The target is a winged helix-turn-helix transcriptional regulator from an unclassified Haladaptatus, possibly just one domain of it.

Target sequence: MSDDDFPDPEAVLERGRRYRAKLDEYGEAAEKETITELFTLLGRAYALPVLHTFSWSDEPLRFSDLEDRLDVSPTTLSKRLSELTEAGLLTRRSYDEIPPRVEYEPTGAADDLAPVFIHLYEWASVHDLDGEE

The site is mostly helical, with adjoining loops, and mixes aromatic, aliphatic and charged side chains. The binder is an 86-residue minibinder with three helices.

Starting binder: MRRRRYPGIPRRMQKIAYNFLVEEFYPYLEILREKFGVEIDVDDPVDYVFSKLIGVDPLDALPEIAKATIEVKKKLLEKIEELARR

In silico complex, binder last:
Amino acid sequence: MSDDDFPDPEAVLERGRRYRAKLDEYGEAAEKETITELFTLLGRAYALPVLHTFSWSDEPLRFSDLEDRLDVSPTTLSKRLSELTEAGLLTRRSYDEIPPRVEYEPTGAADDLAPVFIHLYEWASVHDLDGEE
Amino acid sequence: MRRRRYPGIPRRMQKIAYNFLVEEFYPYLEILREKFGVEIDVDDPVDYVFSKLIGVDPLDALPEIAKATIEVKKKLLEKIEELARR
Repeated sequence: MSDDDFPDPEAVLERGRRYRAKLDEYGEAAEKETITELFTLLGRAYALPVLHTFSWSDEPLRFSDLEDRLDVSPTTLSKRLSELTEAGLLTRRSYDEIPPRVEYEPTGAADDLAPVFIHLYEWASVHDLDGEE
Repeated sequence: MRRRRYPGIPRRMQKIAYNFLVEEFYPYLEILREKFGVEIDVDDPVDYVFSKLIGVDPLDALPEIAKATIEVKKKLLEKIEELARR
């Protein structure tokens, strides 16, 4: 089996240039409201922990998998999963079984949020938001 | 050069981190190569960051990447500054 699981660095850089070029084509007022709605969602209890759990999984996850990993109430988890799915960060899939098997997976949009959060952590460290002096 | 998987880190997280790190380190490596003739394989600093993710709590993965990225950038800048003084 090939061990070429990663793209070469030039392909990564070209993808980033194309992504940034698409961003330059946007820049309308509707995007401001979308960002506000996104941060409102991500600030809710367990929203980020749920997304981080998916980024650490190579398998689709069921409700019970997330419940076991996060020590979260079923009511809260159900609301977060619904909200994240509606926002386009997760997909929900129901299989024909008795009872039905329901699984969730992250979307590419969710994966693309990881660099955003890494930069926020870097920003916080540079600006001493960790409470050290 | 392509990077092999780290068995202790899920493939999804490896791909996410790799894409991010290549974009973050490449400008420094380009300066070293173009201005000073120093070649550093991007996989070297990337391997350092992945080494910091072994055994990490999933909820701490992104902060750990951020911390390690800052460390690598600091070392790369120190090397550039050292070479510029020659």

Nothing here is measured in a lab: structures and outcomes alike are computed predictions. Each round edits the running best binder and is compared with it.

## Round 1: Leucine to phenylalanine

What does L62F, in the binder's third helix, do?

Result: It scores above the starting design and becomes the running best. The leucine touches target Ala114, Ile118 and Tyr121. Phenylalanine keeps these and adds His52, Ser55 and Phe117, suggesting that its larger ring better fills this partly aromatic pocket.

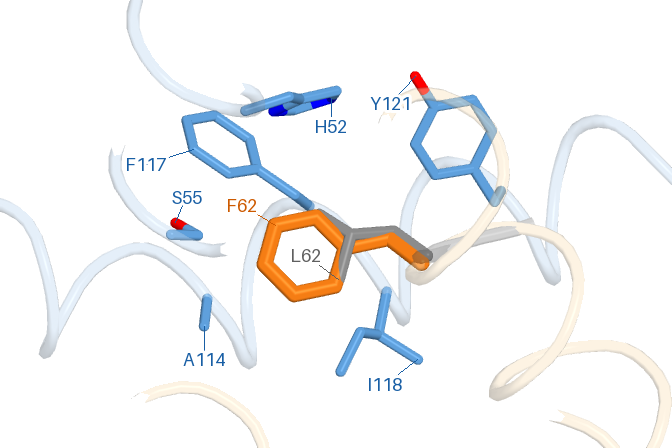
L62F with target His52, Ser55, Ala114, Phe117, Ile118 and Tyr121, showing the old side chain in gray, the new in orange and the target in blue. Dashes in these pictures mark polar contacts in a single prediction; a bond that most other predictions lack is treated as absent in the text.

## Round 2: Methionine to glutamine

How does M13Q, in the first helix, fare?

Result: It ranks far lower and is dropped. Methionine lies against target Ser55 and Trp56, whereas glutamine touches only Trp56. Binder Val56 also loses contact with that tryptophan. A polar amide is probably a poor substitute for methionine's flexible, nonpolar chain here.

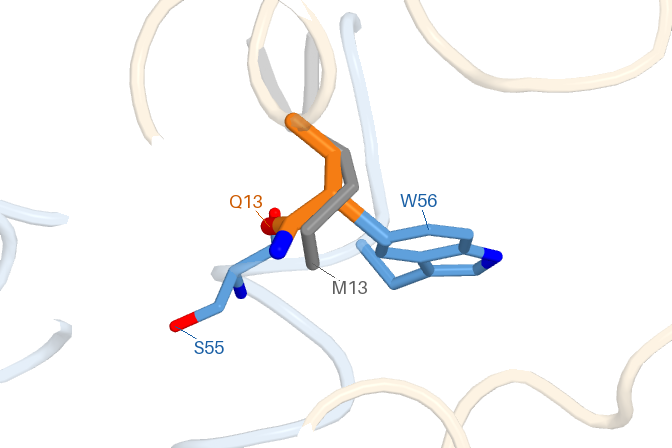
M13Q with target Ser55 and Trp56.

## Round 3: Two rings and a proline

What follows from F20Y and Y26F in the first helix, with P58E in the third?

Result: The set is expected to reduce affinity and is not kept. Binder Tyr20 retains target Pro115, Ile118 and His119 and adds a hydrogen bond to Glu122. Binder Glu58 forms a salt bridge with target Arg69, while position 26 loses its hydrogen bond to target Glu10. New polar contacts evidently do not guarantee a gain.

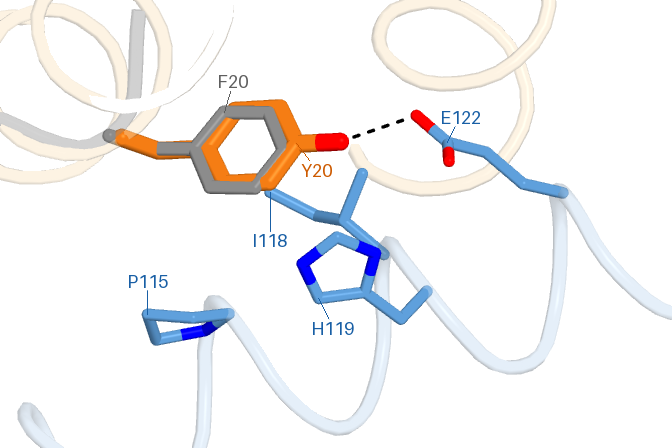
F20Y with target Pro115, Ile118, His119 and Glu122.

## Round 4: Three nonpolar residues

What if E24F in the first helix accompanies F62L and P63I in the third?

Result: The design scores far below the running best. Position 24 trades its hydrogen bond to target His119 for simple packing, position 62 loses target His52 and Ser55, and position 63 stays on target Tyr121. Undoing round 1 probably contributes, though the other edits may too.

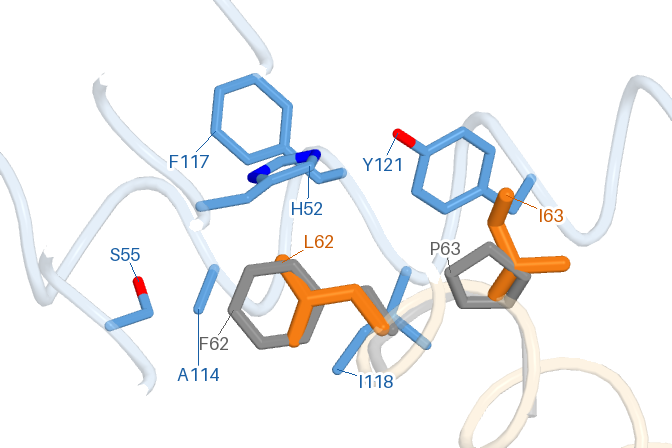
F62L and P63I with target His52, Ser55, Ala114, Phe117, Ile118 and Tyr121.

## Round 5: Changing sizes

How does the binder respond to V22A in the first helix, with A61L and P63S in the third?

Result: The combination is predicted to be highly damaging. Binder Ala22 lacks the valine's contacts with target Pro9, Val12 and Leu13, while positions 61 and 63 still touch target Trp56 and Tyr121, respectively. The pose shifts and the hydrogen bond to target His119 disappears, so the cause is hard to localize.

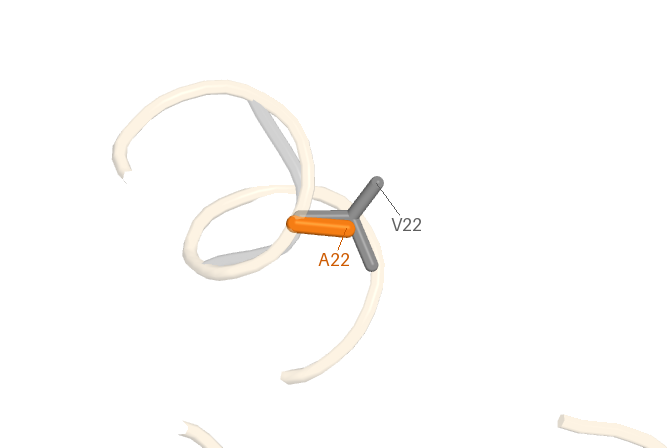
V22A, with the old binder laid onto the new pose and no target residue close enough to draw.

## Round 6: Two prolines and a tyrosine

What comes of P10Y, in the binder's opening loop, together with Y26H and P58K?

Result: They are predicted to diminish binding sharply. Binder Tyr10 extends from target Trp56 to Ser57 and Asp58, and binder Lys58 hydrogen-bonds to target Ser57, but position 26 loses its bond to target Glu10. Losing two rigid prolines, or putting lysine against target Arg69, may outweigh the added contacts.

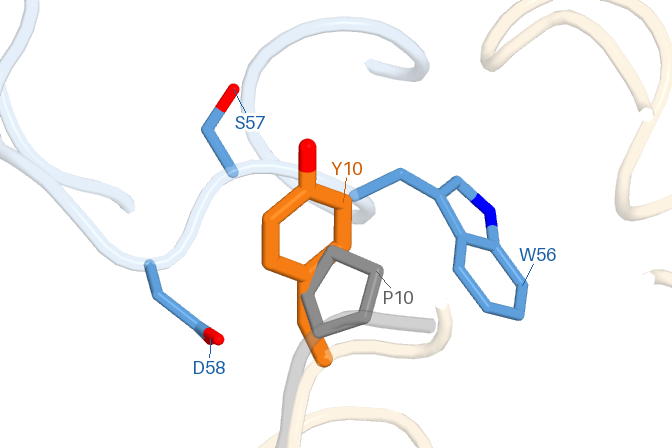
P10Y with target Trp56, Ser57 and Asp58.

## Round 7: One edit per helix

Where do Q14M, F50H and A61R leave the design?

Result: It ranks higher, and all three edits are carried forward. Positions 14 and 50 let go of target Phe6, while binder Arg61 touches target Trp56, as the alanine did. Nearby, binder Pro10 gains target Ser57 and Asp58, and binder Arg12 exchanges a backbone hydrogen bond to target Asp58 for one to Phe54. Arginine can lie favorably along an aromatic ring, but no single edit can be credited.

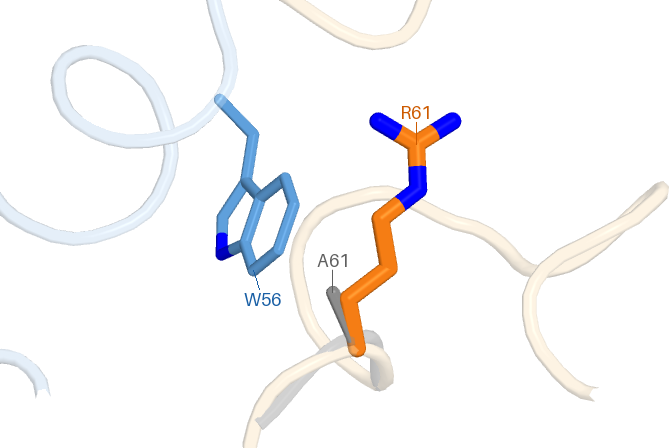
A61R with target Trp56.

## Round 8: Two glutamines and a leucine

What is the effect of M13Q combined with L59Q and K79L in the third helix?

Result: The trio is expected to reduce affinity greatly. Position 13 loses target Ser55 and Ala114, and position 59 leaves target Pro49, only grazing Trp56. Position 79 has no stable contact either way. Binder Arg12 also loses two backbone hydrogen bonds. M13Q was costly alone, making it a likely contributor.

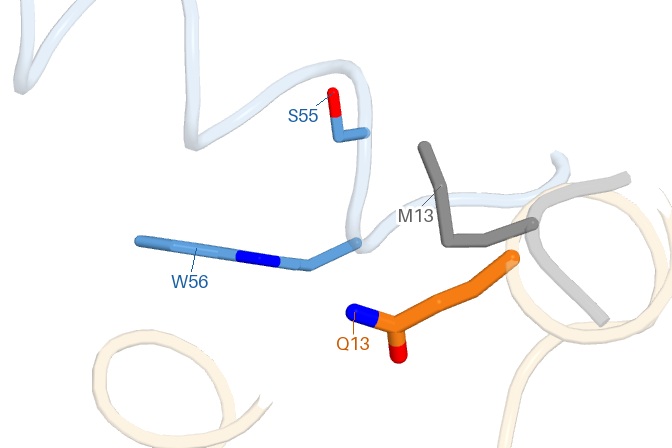
M13Q with target Ser55 and Trp56, the old binder laid onto the new pose.

## Round 9: Positions without steady contacts

What happens with A17V and Y26Q in the first helix and K75W in the third?

Result: The set is predicted to boost binding and joins the running best. None of these positions held a steady target contact just beforehand. Now binder Val17 brushes target Trp56, and binder Met13 gains target Asp111. These small changes do not clearly explain the gain.

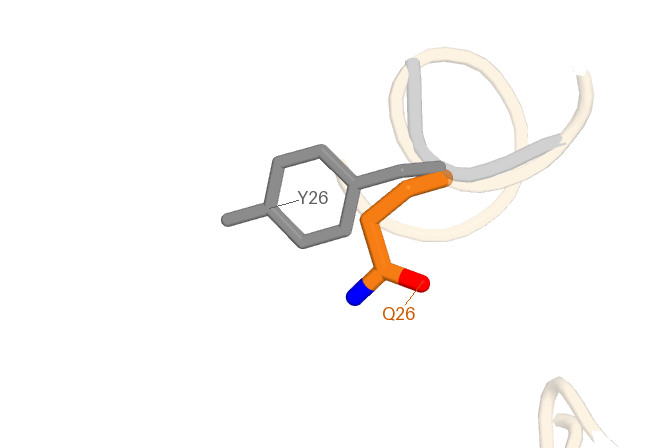
Y26Q, with the old binder laid onto the new pose and no target residue near enough to draw.

## Round 10: Glutamate to proline

How does E24P fare alone?

Result: It scores below the running best. The glutamate hydrogen-bonds to target His119, despite sitting near the like-charged Glu122, whereas proline makes no lasting contact. The lost bond, proline's tendency to disrupt a helix, or both could be responsible.

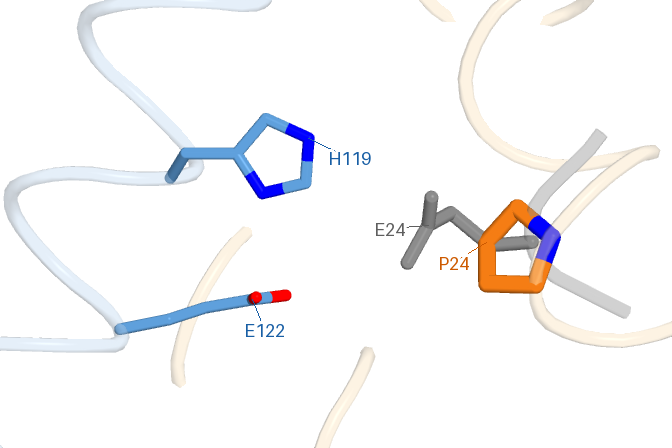
E24P with target His119 and Glu122.

## Round 11: The terminus and third helix

What do M1Y at the binder's terminus and P58E and A66F in its third helix bring?

Result: The design ranks much lower. Position 1 stays off the target, and binder Glu58 again pairs with target Arg69. Binder Phe66 adds target Ser125 to the alanine's Tyr121 and Glu122, but binder Glu24 loses its bond to target His119 and binder Ile70 leaves target Glu122. The bulky ring may be displacing its neighbors.

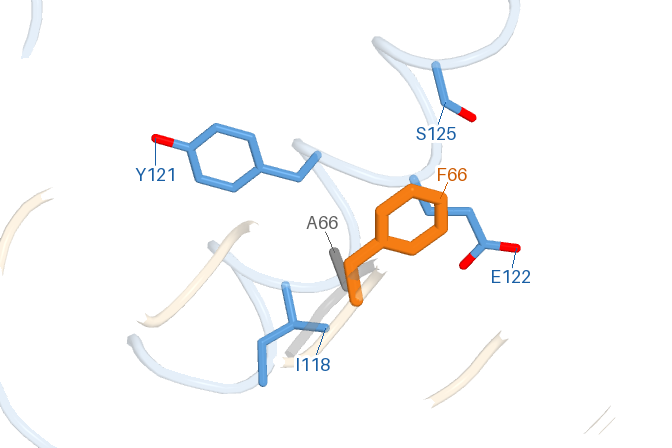
A66F with target Ile118, Tyr121, Glu122 and Ser125.

## Round 12: Related side chains

How do R11K in the first helix and F62H and I70V in the third compare?

Result: Together they are predicted to diminish binding substantially. Binder Lys11 only skims target Met1, and binder Val70 retains target Glu122. Binder His62 hydrogen-bonds to target Trp56 but loses Ser55 and Ala114. A smaller, more polar ring plausibly fills the pocket less well, although that edit is not isolated.

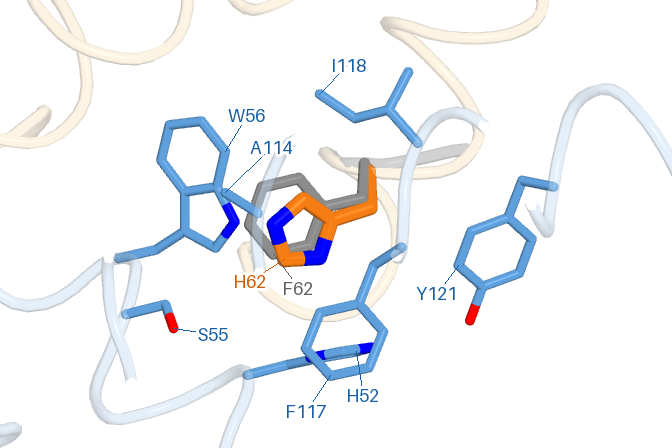
F62H with target His52, Ser55, Trp56, Ala114, Phe117, Ile118 and Tyr121.

## Round 13: Loop and helices

What follows when P10N is combined with I16Y, in the first helix, and R61I?

Result: The variant scores well below the running best. Binder Asn10 hydrogen-bonds to the backbone of target Ser55, Trp56 and Ser57. Binder Tyr16 gains a bond to target Asp112 but leaves Pro115. Binder Ile61 stays on target Trp56, while binder Leu53 and Pro58 lose it. The new bonds may not repay the lost nonpolar packing.

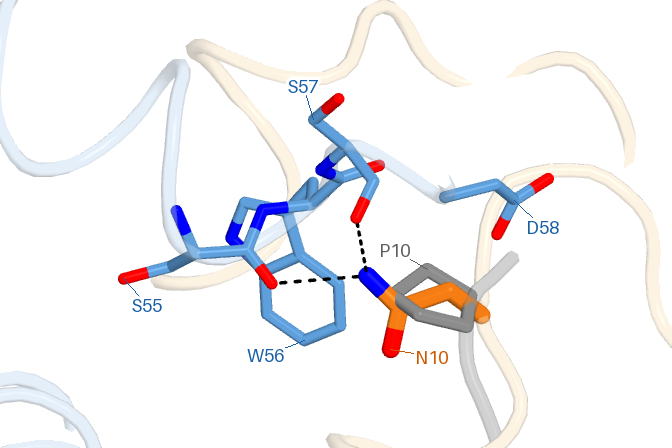
P10N with target Ser55, Trp56, Ser57 and Asp58.

## Round 14: Methionine to phenylalanine

What does M13F do?

Result: It is predicted to be severely damaging. Both side chains touch target Ser55, Trp56, Asp111 and Ala114, so the contacts alone do not explain this. Since glutamine also fares badly, the position probably needs something both nonpolar and flexible.

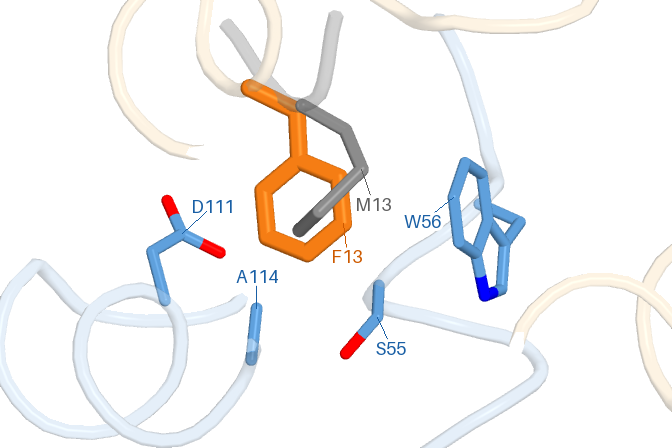
M13F with target Ser55, Trp56, Asp111 and Ala114.

## Round 15: Proline to isoleucine

How does the opening loop take P10I?

Result: The edit is expected to reduce affinity. Proline rests on target Trp56, Ser57 and Asp58, but isoleucine holds none of them, and binder Ile9 also leaves target Trp56. New contacts from binder positions 11, 14 and 17 apparently fail to compensate. Tyrosine and asparagine here, in combined edits, kept contact yet also ranked lower, so proline may matter for shaping the loop.

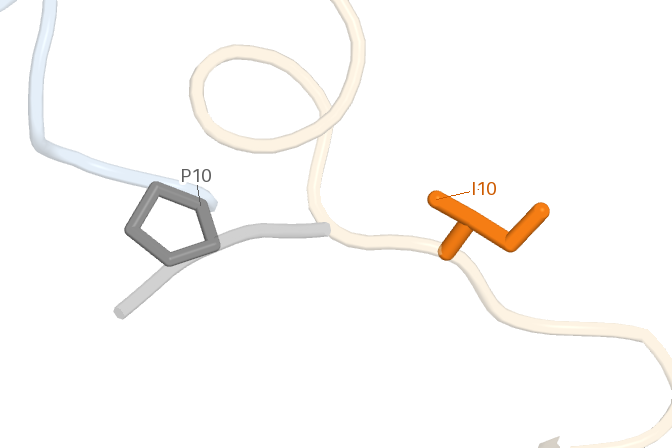
P10I, with the old binder laid onto the new pose and no target residue close enough to show.

## Round 16: Arginine to asparagine

What is the outcome of R3N, near the binder's terminus?

Result: It is predicted to be tolerated, scoring about the same, and the running best is unchanged. The arginine's salt bridge to target Asp3 disappears without replacement. Such a pairing between two chain ends may be too exposed or mobile to contribute much.

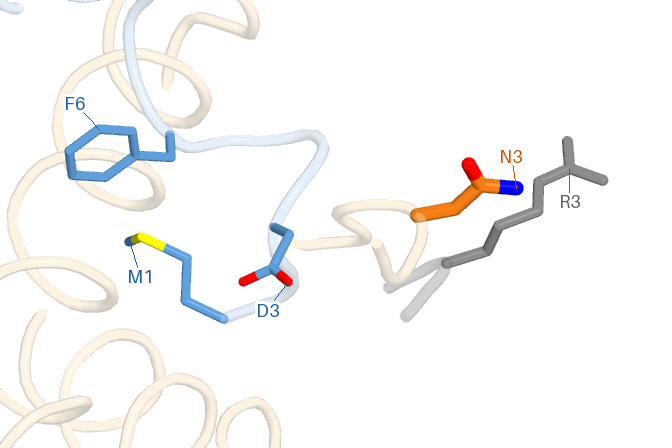
R3N with target Met1, Asp3 and Phe6.

## Round 17: Two arginines and a tyrosine

How do R12Q and Y18F, in the first helix, fare with R61K?

Result: The set ranks lower. Binder Arg12 hydrogen-bonds to the backbone of target Phe54, Ser55 and Ser57 and forms a salt bridge with Asp111, whereas glutamine merely grazes Asp111. Position 18 stays clear of the target, and binder Lys61 keeps target Trp56. Losing the network at position 12 is the likeliest cause, though it is not tested alone.

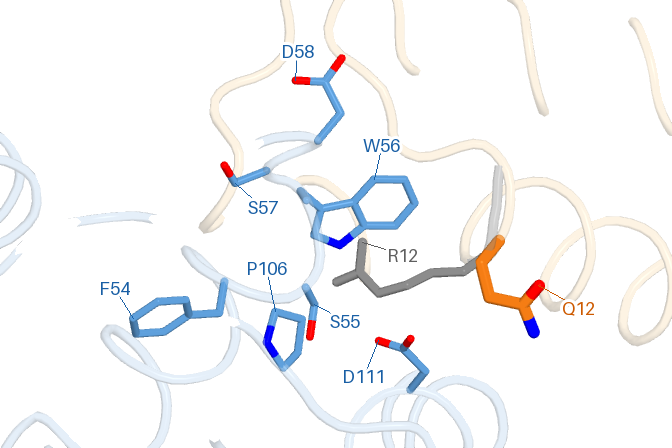
R12Q with target Phe54, Ser55, Trp56, Ser57, Asp58, Pro106 and Asp111.

## Round 18: Arginine to alanine

What does R11A do at the start of the first helix?

Result: It scores about level with the running best, which stays in place. The arginine leans on target Met1, while alanine only brushes target Asp58. The long, charged side chain appears dispensable here.

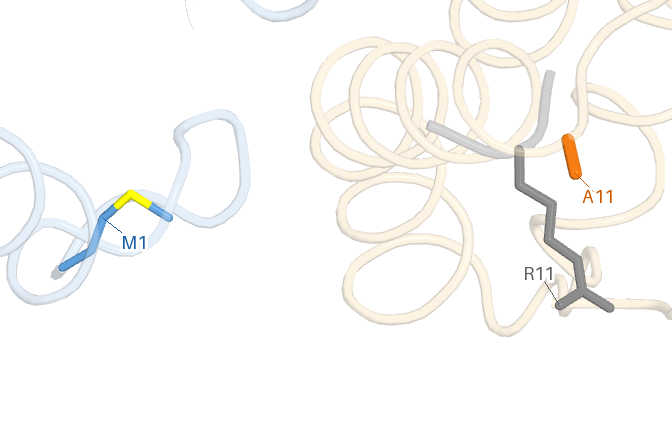
R11A with target Met1.

## What this target wants

The overall best is the round 9 design, carrying Q14M, A17V, Y26Q, F50H, A61R, L62F and K75W. It ranks far higher than the start, and its interface is predicted with confidence.

Final binder: MRRRRYPGIPRRMMKIVYNFLVEEFQPYLEILREKFGVEIDVDDPVDYVHSKLIGVDPLDRFPEIAKATIEVKKWLLEKIEELARR

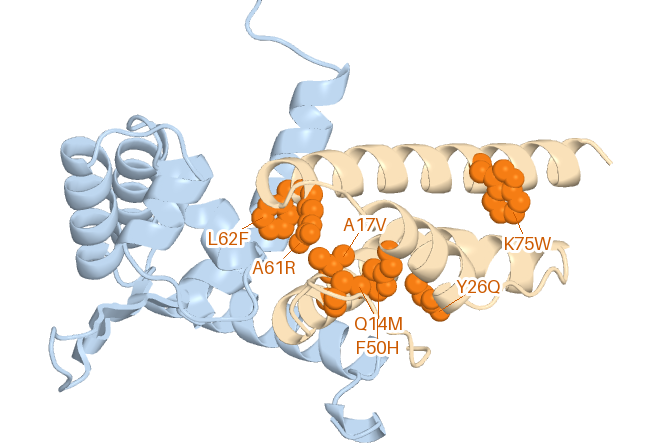
The final complex, with the target in pale blue, the binder in pale orange and side chains that differ from the start as orange spheres.

The predictions favor close nonpolar packing around target Trp56 and the helical face bearing Ala114, Phe117, Ile118 and Tyr121. Single edits give the firmest guidance for the binder: phenylalanine at 62 to fill the pocket, flexible methionine at 13 beside target Ser55 and Trp56, proline at 10 against the target's loop, and glutamate rather than proline at 24, facing target His119.

With less certainty, combined edits favor keeping binder Arg12 for the target's backbone and Asp111, Arg61 on target Trp56, and a small residue at 66. Binder Ile16, Phe20, Pro58, Leu59 and Pro63 supply the surrounding packing, while the arginines at 3 and 11 seem optional.

The predictions argue against a polar amide or rigid ring at 13, a smaller side chain at 62, and replacing the interface prolines. They also discourage trading snug packing for extra hydrogen bonds or salt bridges, since several designs gain such bonds and still rank lower.